# Fitting a helical minibinder to an NLP/P60 protein

A greasy leucine sits on a loop of our target, an NLP/P60 protein from Eubacteriales, with a threonine and an arginine just after it. A 94-residue minibinder lays its fourth helix against this loop, and here we compare a series of its mutants. All the structures and binding outcomes come from computational prediction, and none has been measured in an experiment.

Target sequence: MITKYDEDKLNSLVENFRYARFRHNGRSLEEGLDCLGFLILVYKEFGIDLPSGDGFDVKSNWYRYDPERYLRGLQSLDGESVPFESLQTLDLVYFAINRGVVTHTGIMINSNEFAHVMLTRGFKISSIHGYWKVKFRGGIRLVT

Starting binder: SPPRRQYNKLVAALEKFFKKYGLDLAAFERVVDKVAGEPLATQTQAVNDFMDDVIDTAPLTGKQKEEAWLVVTVLSLLLHTVEAEVAETGVDDN

Folding the sequences together gives this model.
């Protein structure tokens, strides 16, 4: 079960990324982040080291040659699968937005919203409902 | 708008790509012009679809395909950014 402390810690932490800009394969706040780079930095503060290398460091054209690469990396994580209806703060969420291929991730900040980094807009908080529910492919609970 | 500026940069990059490799630039420009009055998501989708066909059917080397795919990948990300924004706000960015 997540605690009030964990919720407050996450909300305070993600505020540091409010002005983060998108950068493909970006791994630092100063130079920019992609969707995975954002999660790597956030989860590190909860003692969780997401892979940055071969499992999640994808080339821009990978979805044509190895469309399951990103999904395999996510499914290899040491966490429990979370159905949409059970999503909670700190759950990793992933989406199939590029031609049905899983190419996007974020982190739930409450039961209805997730934080992520998108092209052009950078850091955003979005509703998990509507558009993102249609694209949702799974959740992973990494923080217990 | 940031999404409009990104779209314009990608179209310009593709125009350079067509010129560089002697491809049918006029066909590309006709697609861009055909959708110029439509919502940005529609414009982005049309350019993306045209480029998928070019990559699949034109006599490109592997390196030329990779160059095109870099631009198309960013187009795909832009499309989903714009679609999400329209769904969340109800506002078309034209």
């Amino acid at each position: 079960m997540i605690t009030k402390y964990d919720e407050d810690k996450l909300n305070s932490l993600v505020e540091n990324f409010r002005y983060a800009r998108f950068r493909h394969n970006g791994r630092s706040l100063e130079e920019g982040l992609d969707c995975l780079g954002f999660l790597i930095l956030v989860y590190k503060e909860f003692g969780i080291d997401l892979p940055s290398g071969d499992g999640f460091d994808v080339k821009s054209n990978w979805y044509r040659y190895d469309p399951e690469r990103y999904l395999r990396g996510l499914q290899s994580l040491d966490g429990e699968s979370v159905p949409f209806e059970s999503l909670q703060t700190l759950d990793l969420v992933y989406f199939a937005i590029n031609r049905g291929v899983v190419t996007h991730t974020g982190i739930m900040i409450n039961s209805n919203e997730f934080a992520h980094v998108m092209l052009t807009r950078g850091f955003k908080i979005s509703s998990i409902h509507g558009y993102w529910k249609v694209k949702f492919r799974g959740g992973i609970r990494l923080v217990t | 708008s940031p999404p409009r500026r990104q779209y314009n940069k990608l179209v310009a990059a593709l125009e350079k790509f067509f010129k560089k490799y002697g491809l049918d630039l006029a066909a590309f420009e006709r697609v861009v012009d055909k959708v110029a009055g439509e919502p940005l998501a529609t414009q982005t989708q049309a350019v993306n679809d045209f480029m998928d066909d070019v990559i699949d059917t034109a006599p490109l080397t592997g390196k030329q395909k990779e160059e095109a795919w870099l631009v198309v990948t960013v187009l795909s990300l832009l499309l989903h950014t714009v679609e999400a924004e329209v769904a969340e706000t109800g506002v078309d960015d034209n």

At the start, the binder's helix 4 runs from target Asn61, past that leucine, Leu119, to target Tyr131 and Trp132. Helix 3 offers aspartates to target Arg64 and Arg99, while helix 1 rests on target Thr120 and Arg121. Every mutation is in the binder, and each mutant is built from and compared with the best design so far, called the template.

## Helix 4, from the aromatic pair to the Leu119 loop

Q: What happens when we change alanine 84 to isoleucine?

A: The mutant is predicted to bind worse. Binder Ala84 lies against the rings of target Tyr131 and Trp132, where a branched side chain may not fit. That is an inference, since the mutant cannot be placed reliably on the target.

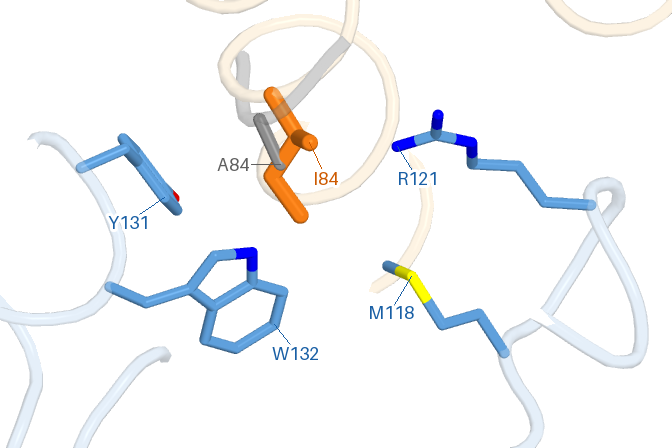
Alanine 84 to isoleucine, with the old side chain in gray, the new one in orange, and target residues including Tyr131 and Trp132 in blue. Each close-up shows one of several predicted models, with close polar atoms joined by dashes; some don't hold up in repeat predictions, and the text doesn't count them.

Q: How about leucine 78 to alanine?

A: It ranks lower. Binder Leu78 makes a hydrophobic contact with target Leu119, which a lone methyl group probably cannot maintain, though the mutant's position is too uncertain to confirm this.

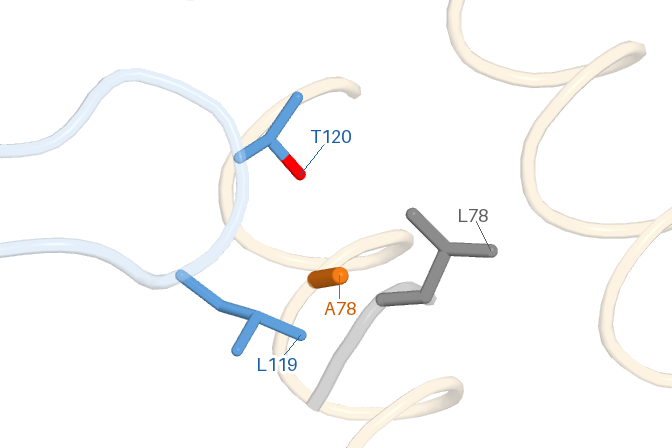
Leucine 78 to alanine, beside target Leu119 and Thr120.

Q: What does threonine 81 to tryptophan do?

A: The change is computed to be unfavorable. Binder Thr81 hydrogen bonds to the backbone of target Leu119. With tryptophan no dependable binding arrangement emerges, perhaps because the large ring suits this polar stretch of backbone poorly.

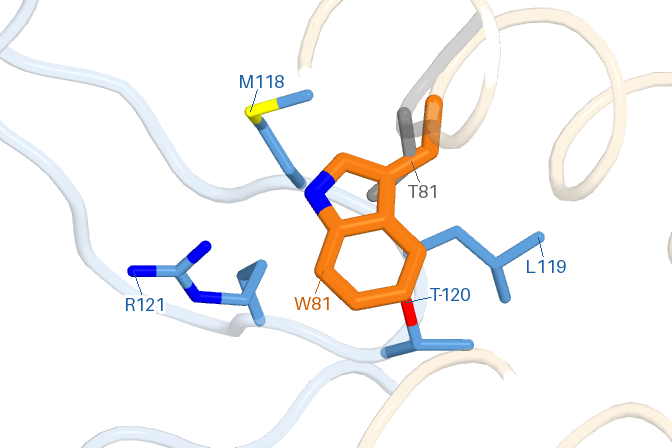
Threonine 81 to tryptophan, with target Met118, Leu119, Thr120 and Arg121.

Q: What does threonine 81 to glutamate do?

A: This mutant is predicted to bind better and becomes the template. Where threonine bonds only to the backbone of target Leu119, binder Glu81 also reaches the backbone of target Thr120 and Arg121. It lies against target Met118, bonds to the Thr120 side chain and forms a salt bridge with Arg121. A carboxylate can accept hydrogen bonds from several backbone NH groups at once, which probably explains its fit to this loop.

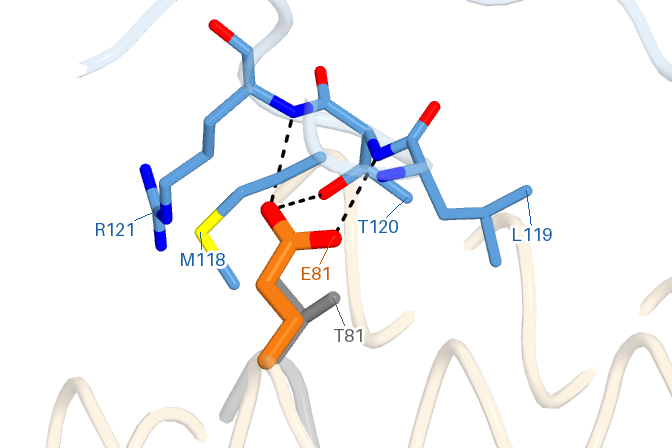
Threonine 81 to glutamate, at the target loop from Met118 to Arg121.

## Along the face of helix 4

Q: How does tryptophan 69 to serine fare?

A: It ranks higher and is carried forward. The tryptophan leans on target Arg64, whereas the serine touches and hydrogen bonds to target Asn61. Binder Glu66 also gains a salt bridge to target Lys59. A small polar residue may let the helix settle more comfortably here, even though binder Asp49 loses its salt bridge to target Arg99, and binder His80 and Glu81 lose bonds to the backbone of target Ile97 and Leu119.

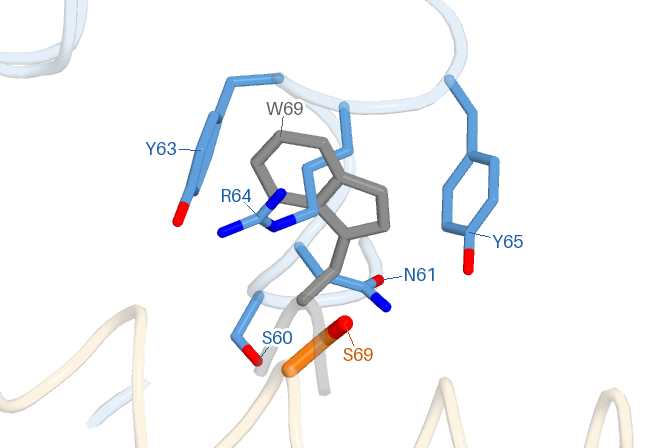
Tryptophan 69 to serine, near target Asn61, Arg64 and Tyr65.

Q: What comes of glutamate 83 to leucine?

A: The ranking is about the same, and the template keeps its glutamate. Both side chains rest on target Tyr131, but only glutamate hydrogen bonds to it. That bond may be worth little, or its loss may be offset as binder His80 and Glu81 regain their bonds to the target backbone.

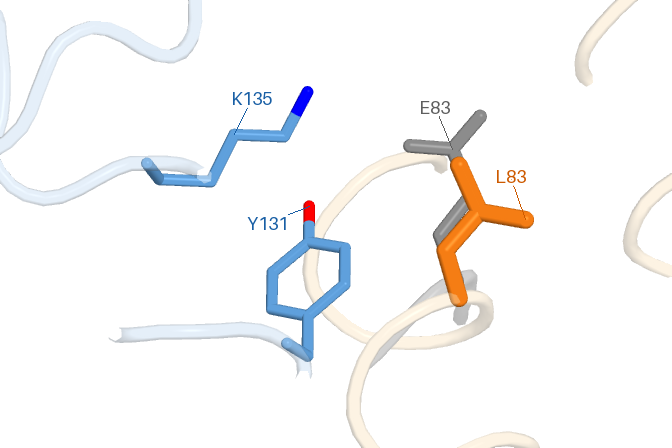
Glutamate 83 to leucine, with target Tyr131 and Lys135.

Q: And glutamate 81 to leucine?

A: The mutant is predicted to bind far worse and has no trustworthy placement. In the template, binder Glu81 bonds to the backbone of target Thr120 and Arg121 and to the Thr120 hydroxyl. Leucine has similar bulk, but its side chain cannot hydrogen bond, so filling the space is apparently not enough.

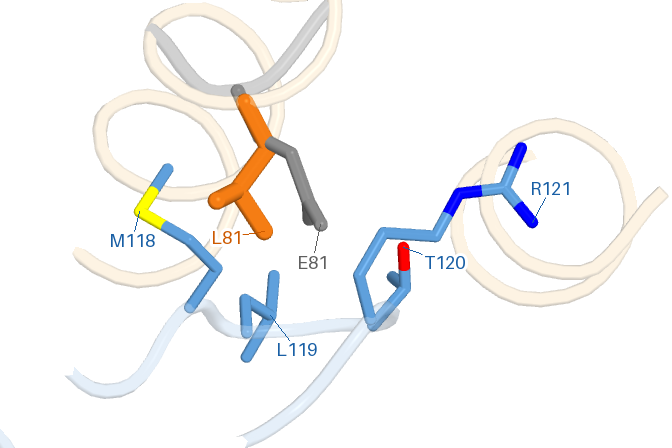
Glutamate 81 to leucine, overlaid on the template's pose beside target residues Met118 to Arg121.

Q: What is the effect of leucine 70 to glutamate?

A: It is computed to be unfavorable. The leucine only grazes target Ser60, and the glutamate merely brushes target Lys59 and Asn61, forming no salt bridge. Farther away, binder Pro3, Gln6 and Val74 lose contact with the target's Leu119 loop, while binder Thr73, Leu78 and Glu81 gain contacts. The cost may come from this shift in seating, as the local contacts explain little.

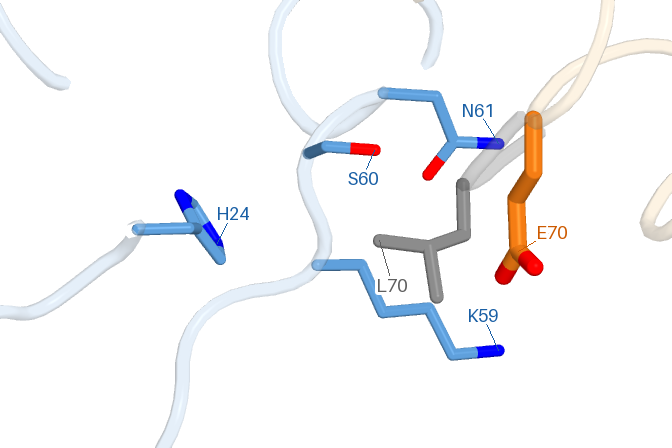
Leucine 70 to glutamate, near target Lys59, Ser60 and Asn61.

## Around target Met118 and Thr120

Q: Where does glutamate 81 to asparagine rank?

A: It ranks far lower, and the complex is too uncertain to interpret. Asparagine can hydrogen bond, but it is shorter than glutamate and uncharged. The bonds to target Thr120 and Arg121 seem to call for reach, negative charge or both.

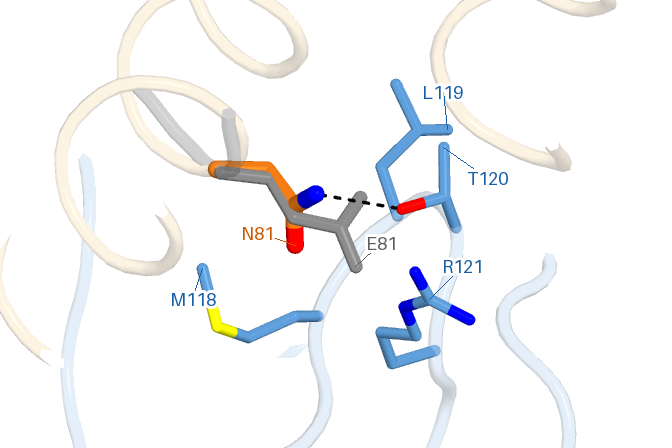
Glutamate 81 to asparagine, alongside target Met118, Leu119, Thr120 and Arg121.

Q: What about glutamate 81 to phenylalanine?

A: Predicted binding is far worse, with no reliable arrangement on the target. An aromatic ring could in principle lie against target Met118, but it cannot replace the carboxylate's hydrogen bonds. This fits the earlier leucine and tryptophan results.

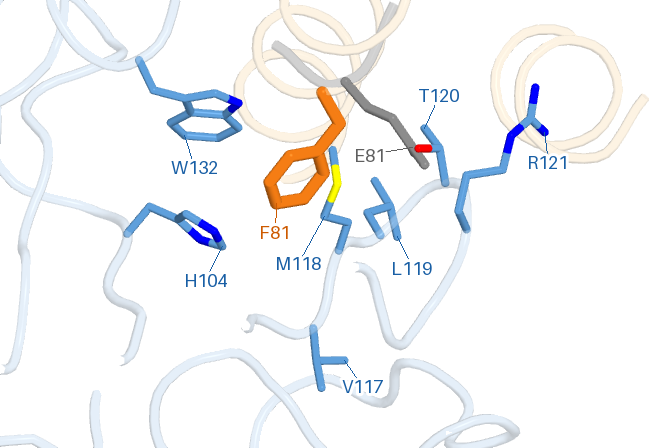
Glutamate 81 to phenylalanine, among target His104, Met118, Arg121 and Trp132.

Q: What follows from histidine 80 to methionine?

A: The mutation is computed to be favorable and joins the template. Binder His80 touches target Ile97, Tyr131 and Trp132 and hydrogen bonds to the tyrosine. Methionine gives up Tyr131, keeps Ile97 and Trp132, and reaches target His104 and Met118. Its flexible, nonpolar chain probably fills this largely hydrophobic pocket better than a rigid, polar ring does.

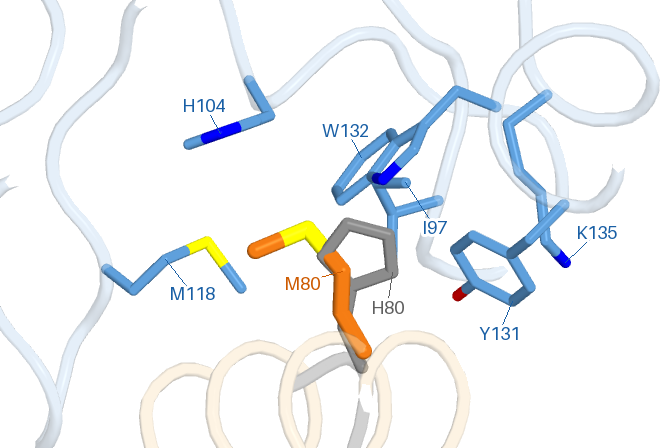
Histidine 80 to methionine, with target Ile97, His104, Met118, Tyr131 and Trp132.

## Helices 1 and 4 against the target's loops

Q: What does glutamine 6 to glutamate change?

A: Predicted binding hardly moves, so the template stays as it is. Either side chain rests on target Leu119 and Thr120. The two are nearly the same shape, and the added charge finds no salt bridge partner on the target.

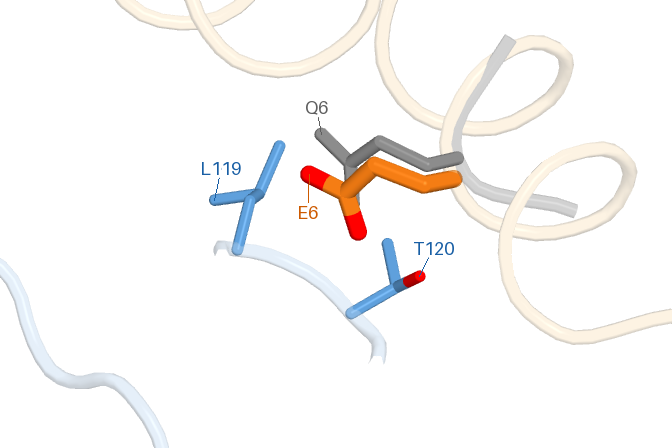
Glutamine 6 to glutamate, next to target Leu119 and Thr120.

Q: What if we combine proline 2 to tyrosine, glutamate 66 to serine and glutamate 88 to arginine?

A: The mutant ranks far lower. Binder Pro2 and Pro3 both touch target Arg121 in the template; those contacts vanish, and Tyr2 only skims target Thr120. Binder position 66 stays marginal near target Asn61. Binder Arg88 loses the glutamate's salt bridge to target Lys124 and finds no lasting partner. Reversing a charge beside a lysine is a plausible cause, but the three mutations are not tested separately.

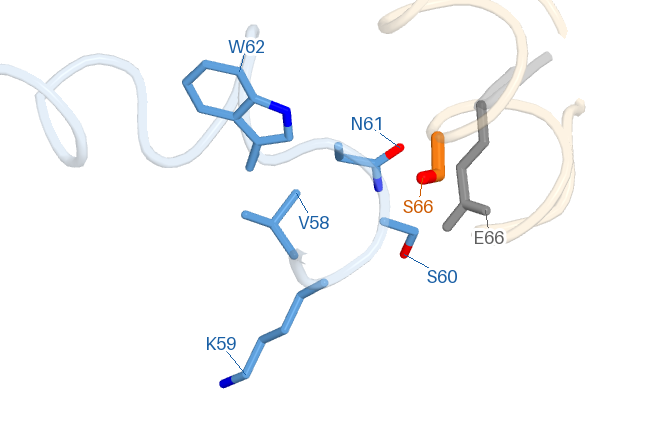
Glutamate 66 to serine, near target Lys59, Ser60 and Asn61.

Q: How does serine 69 to glutamate compare?

A: It ranks about level with the template, and serine stays. The glutamate keeps the contact with target Asn61, hydrogen bonds to it and adds a salt bridge to target Arg64. Such a bridge may only just repay the cost of drawing two charges away from water.

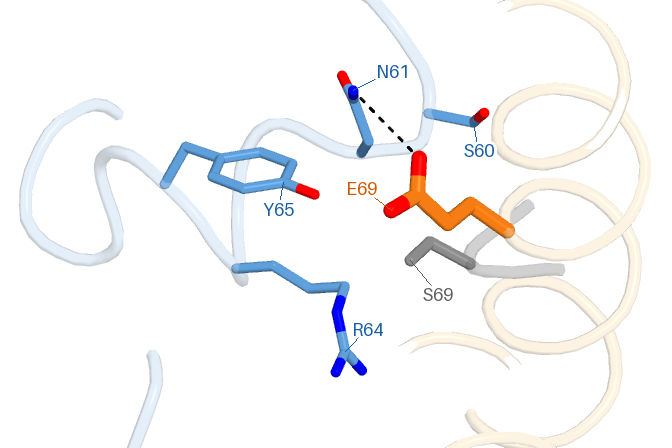
Serine 69 to glutamate, with target Asn61 and Arg64.

Q: What about serine 69 to alanine, glutamate 81 to lysine and glutamate 85 to aspartate together?

A: The combination is computed to be strongly unfavorable, and it yields no credible complex. Lysine puts a positive charge where binder Glu81 accepts hydrogen bonds beside target Arg121. Aspartate shortens the side chain that pairs with that same arginine, and alanine removes a hydroxyl near target Asn61. The other position 81 mutants make lysine a suspect, though its share is unknown.

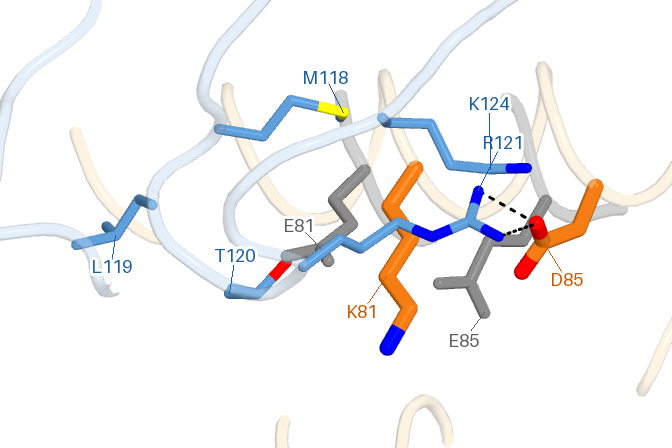
Glutamate 81 to lysine and glutamate 85 to aspartate, with target Thr120, Arg121 and Lys124.

Q: How do proline 2 to leucine, proline 3 to threonine and serine 76 to aspartate fare as a set?

A: They are computed to be roughly neutral and are not kept. Binder positions 2 and 3 leave target Arg121 for Thr120, which the new threonine scarcely reaches. Binder Asp76 retains the serine's hydrogen bond to target Asn98 and adds a salt bridge to target Arg99. Gains and losses may cancel, or each may be small.

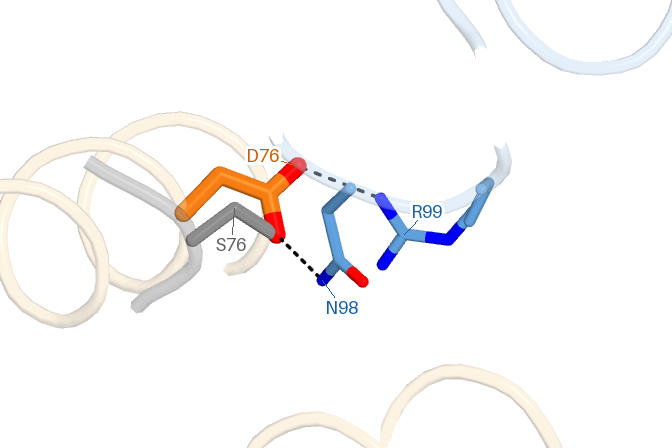
Serine 76 to aspartate, beside target Asn98 and Arg99.

## The target's Phe22 and His24 patch

Q: What happens with aspartate 56 to asparagine, threonine 73 to phenylalanine and valine 74 to leucine?

A: This mutant is predicted to bind better, and all three mutations enter the template. Binder Asn56 holds target Arg64 with a hydrogen bond in place of a salt bridge. Binder Phe73 trades the threonine's bond to the backbone of target Ser60 for contact with target His24, Tyr63 and Thr103, and binder position 74 switches from target Leu119 to Phe22.

Binder Leu70 and Leu77 also settle onto target His24 and Phe22, respectively, while binder Ser76 loses its bond to target Asn98. Covering this aromatic patch with nonpolar side chains is a likely source of the gain, but no single mutation can take the credit.

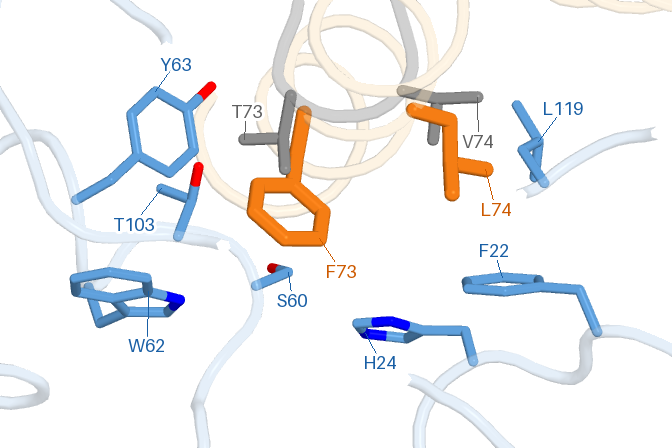
Threonine 73 to phenylalanine and valine 74 to leucine, with target Phe22, His24, Tyr63 and Thr103.

Q: And alanine 12 to serine, leucine 23 to glycine and leucine 74 to phenylalanine?

A: The mutant ranks lower, leaving the template unchanged. Binder Phe74 meets target His24 where the leucine meets Phe22. Binder Met80 loses target Met118, although binder Val72 gains target Tyr63. Binder positions 12 and 23 have no consistent contact with the target before or after. The larger ring may nudge the helix, or the glycine may loosen the binder's own fold; this mutant cannot tell us which.

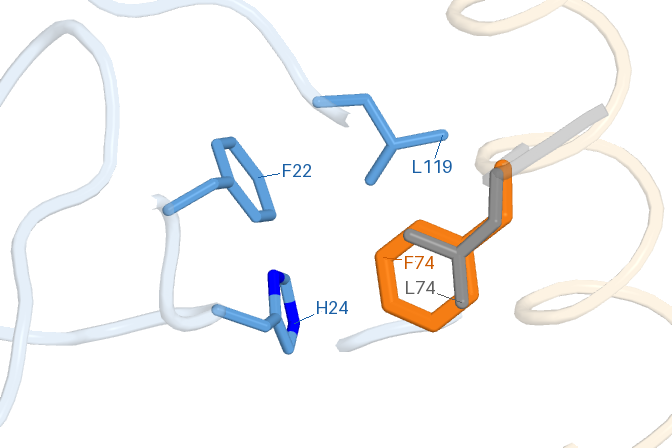
Leucine 74 to phenylalanine, with target Phe22, His24 and Leu119.

## The whole interface

The best design of the series carries aspartate 56 to asparagine, tryptophan 69 to serine, threonine 73 to phenylalanine, valine 74 to leucine, histidine 80 to methionine and threonine 81 to glutamate. It is predicted to bind far better than the start, and its interface is modelled with confidence.

Final binder: SPPRRQYNKLVAALEKFFKKYGLDLAAFERVVDKVAGEPLATQTQAVNDFMDDVINTAPLTGKQKEEASLVVFLLSLLLMEVEAEVAETGVDDN

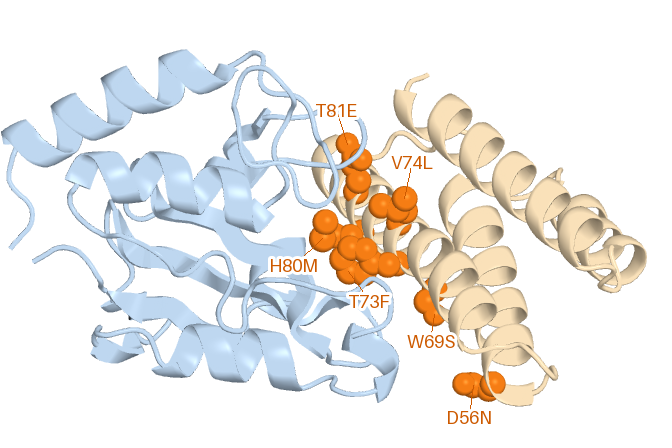
The final complex, with the target in pale blue, the binder in pale orange and the side chains that differ from the start as orange spheres.

Most clearly, the predictions favor glutamate at binder position 81, where it can hydrogen bond to the target loop at Thr120 and Arg121. Around it they favor nonpolar side chains of fitting size: methionine at 80 for the pocket by target Ile97 and Met118, leucine at 78, and a small alanine at 84 against target Tyr131 and Trp132. Binder Phe73 and Leu74, covering the target's Phe22 and His24 patch, are favored as a group with Asn56. The best design also keeps acidic residues facing target Arg64, Arg99, Arg121 and Lys124.

There is more freedom at binder positions 6 and 83, and at 69 serine and glutamate rank alike. The predictions disfavor tryptophan at 69, glutamate at 70, alanine at 78 and isoleucine at 84, and they give reason for caution about a positive charge at 88. Above all, they argue against replacing the carboxylate at 81, whether with a hydrophobic side chain or a neutral polar one.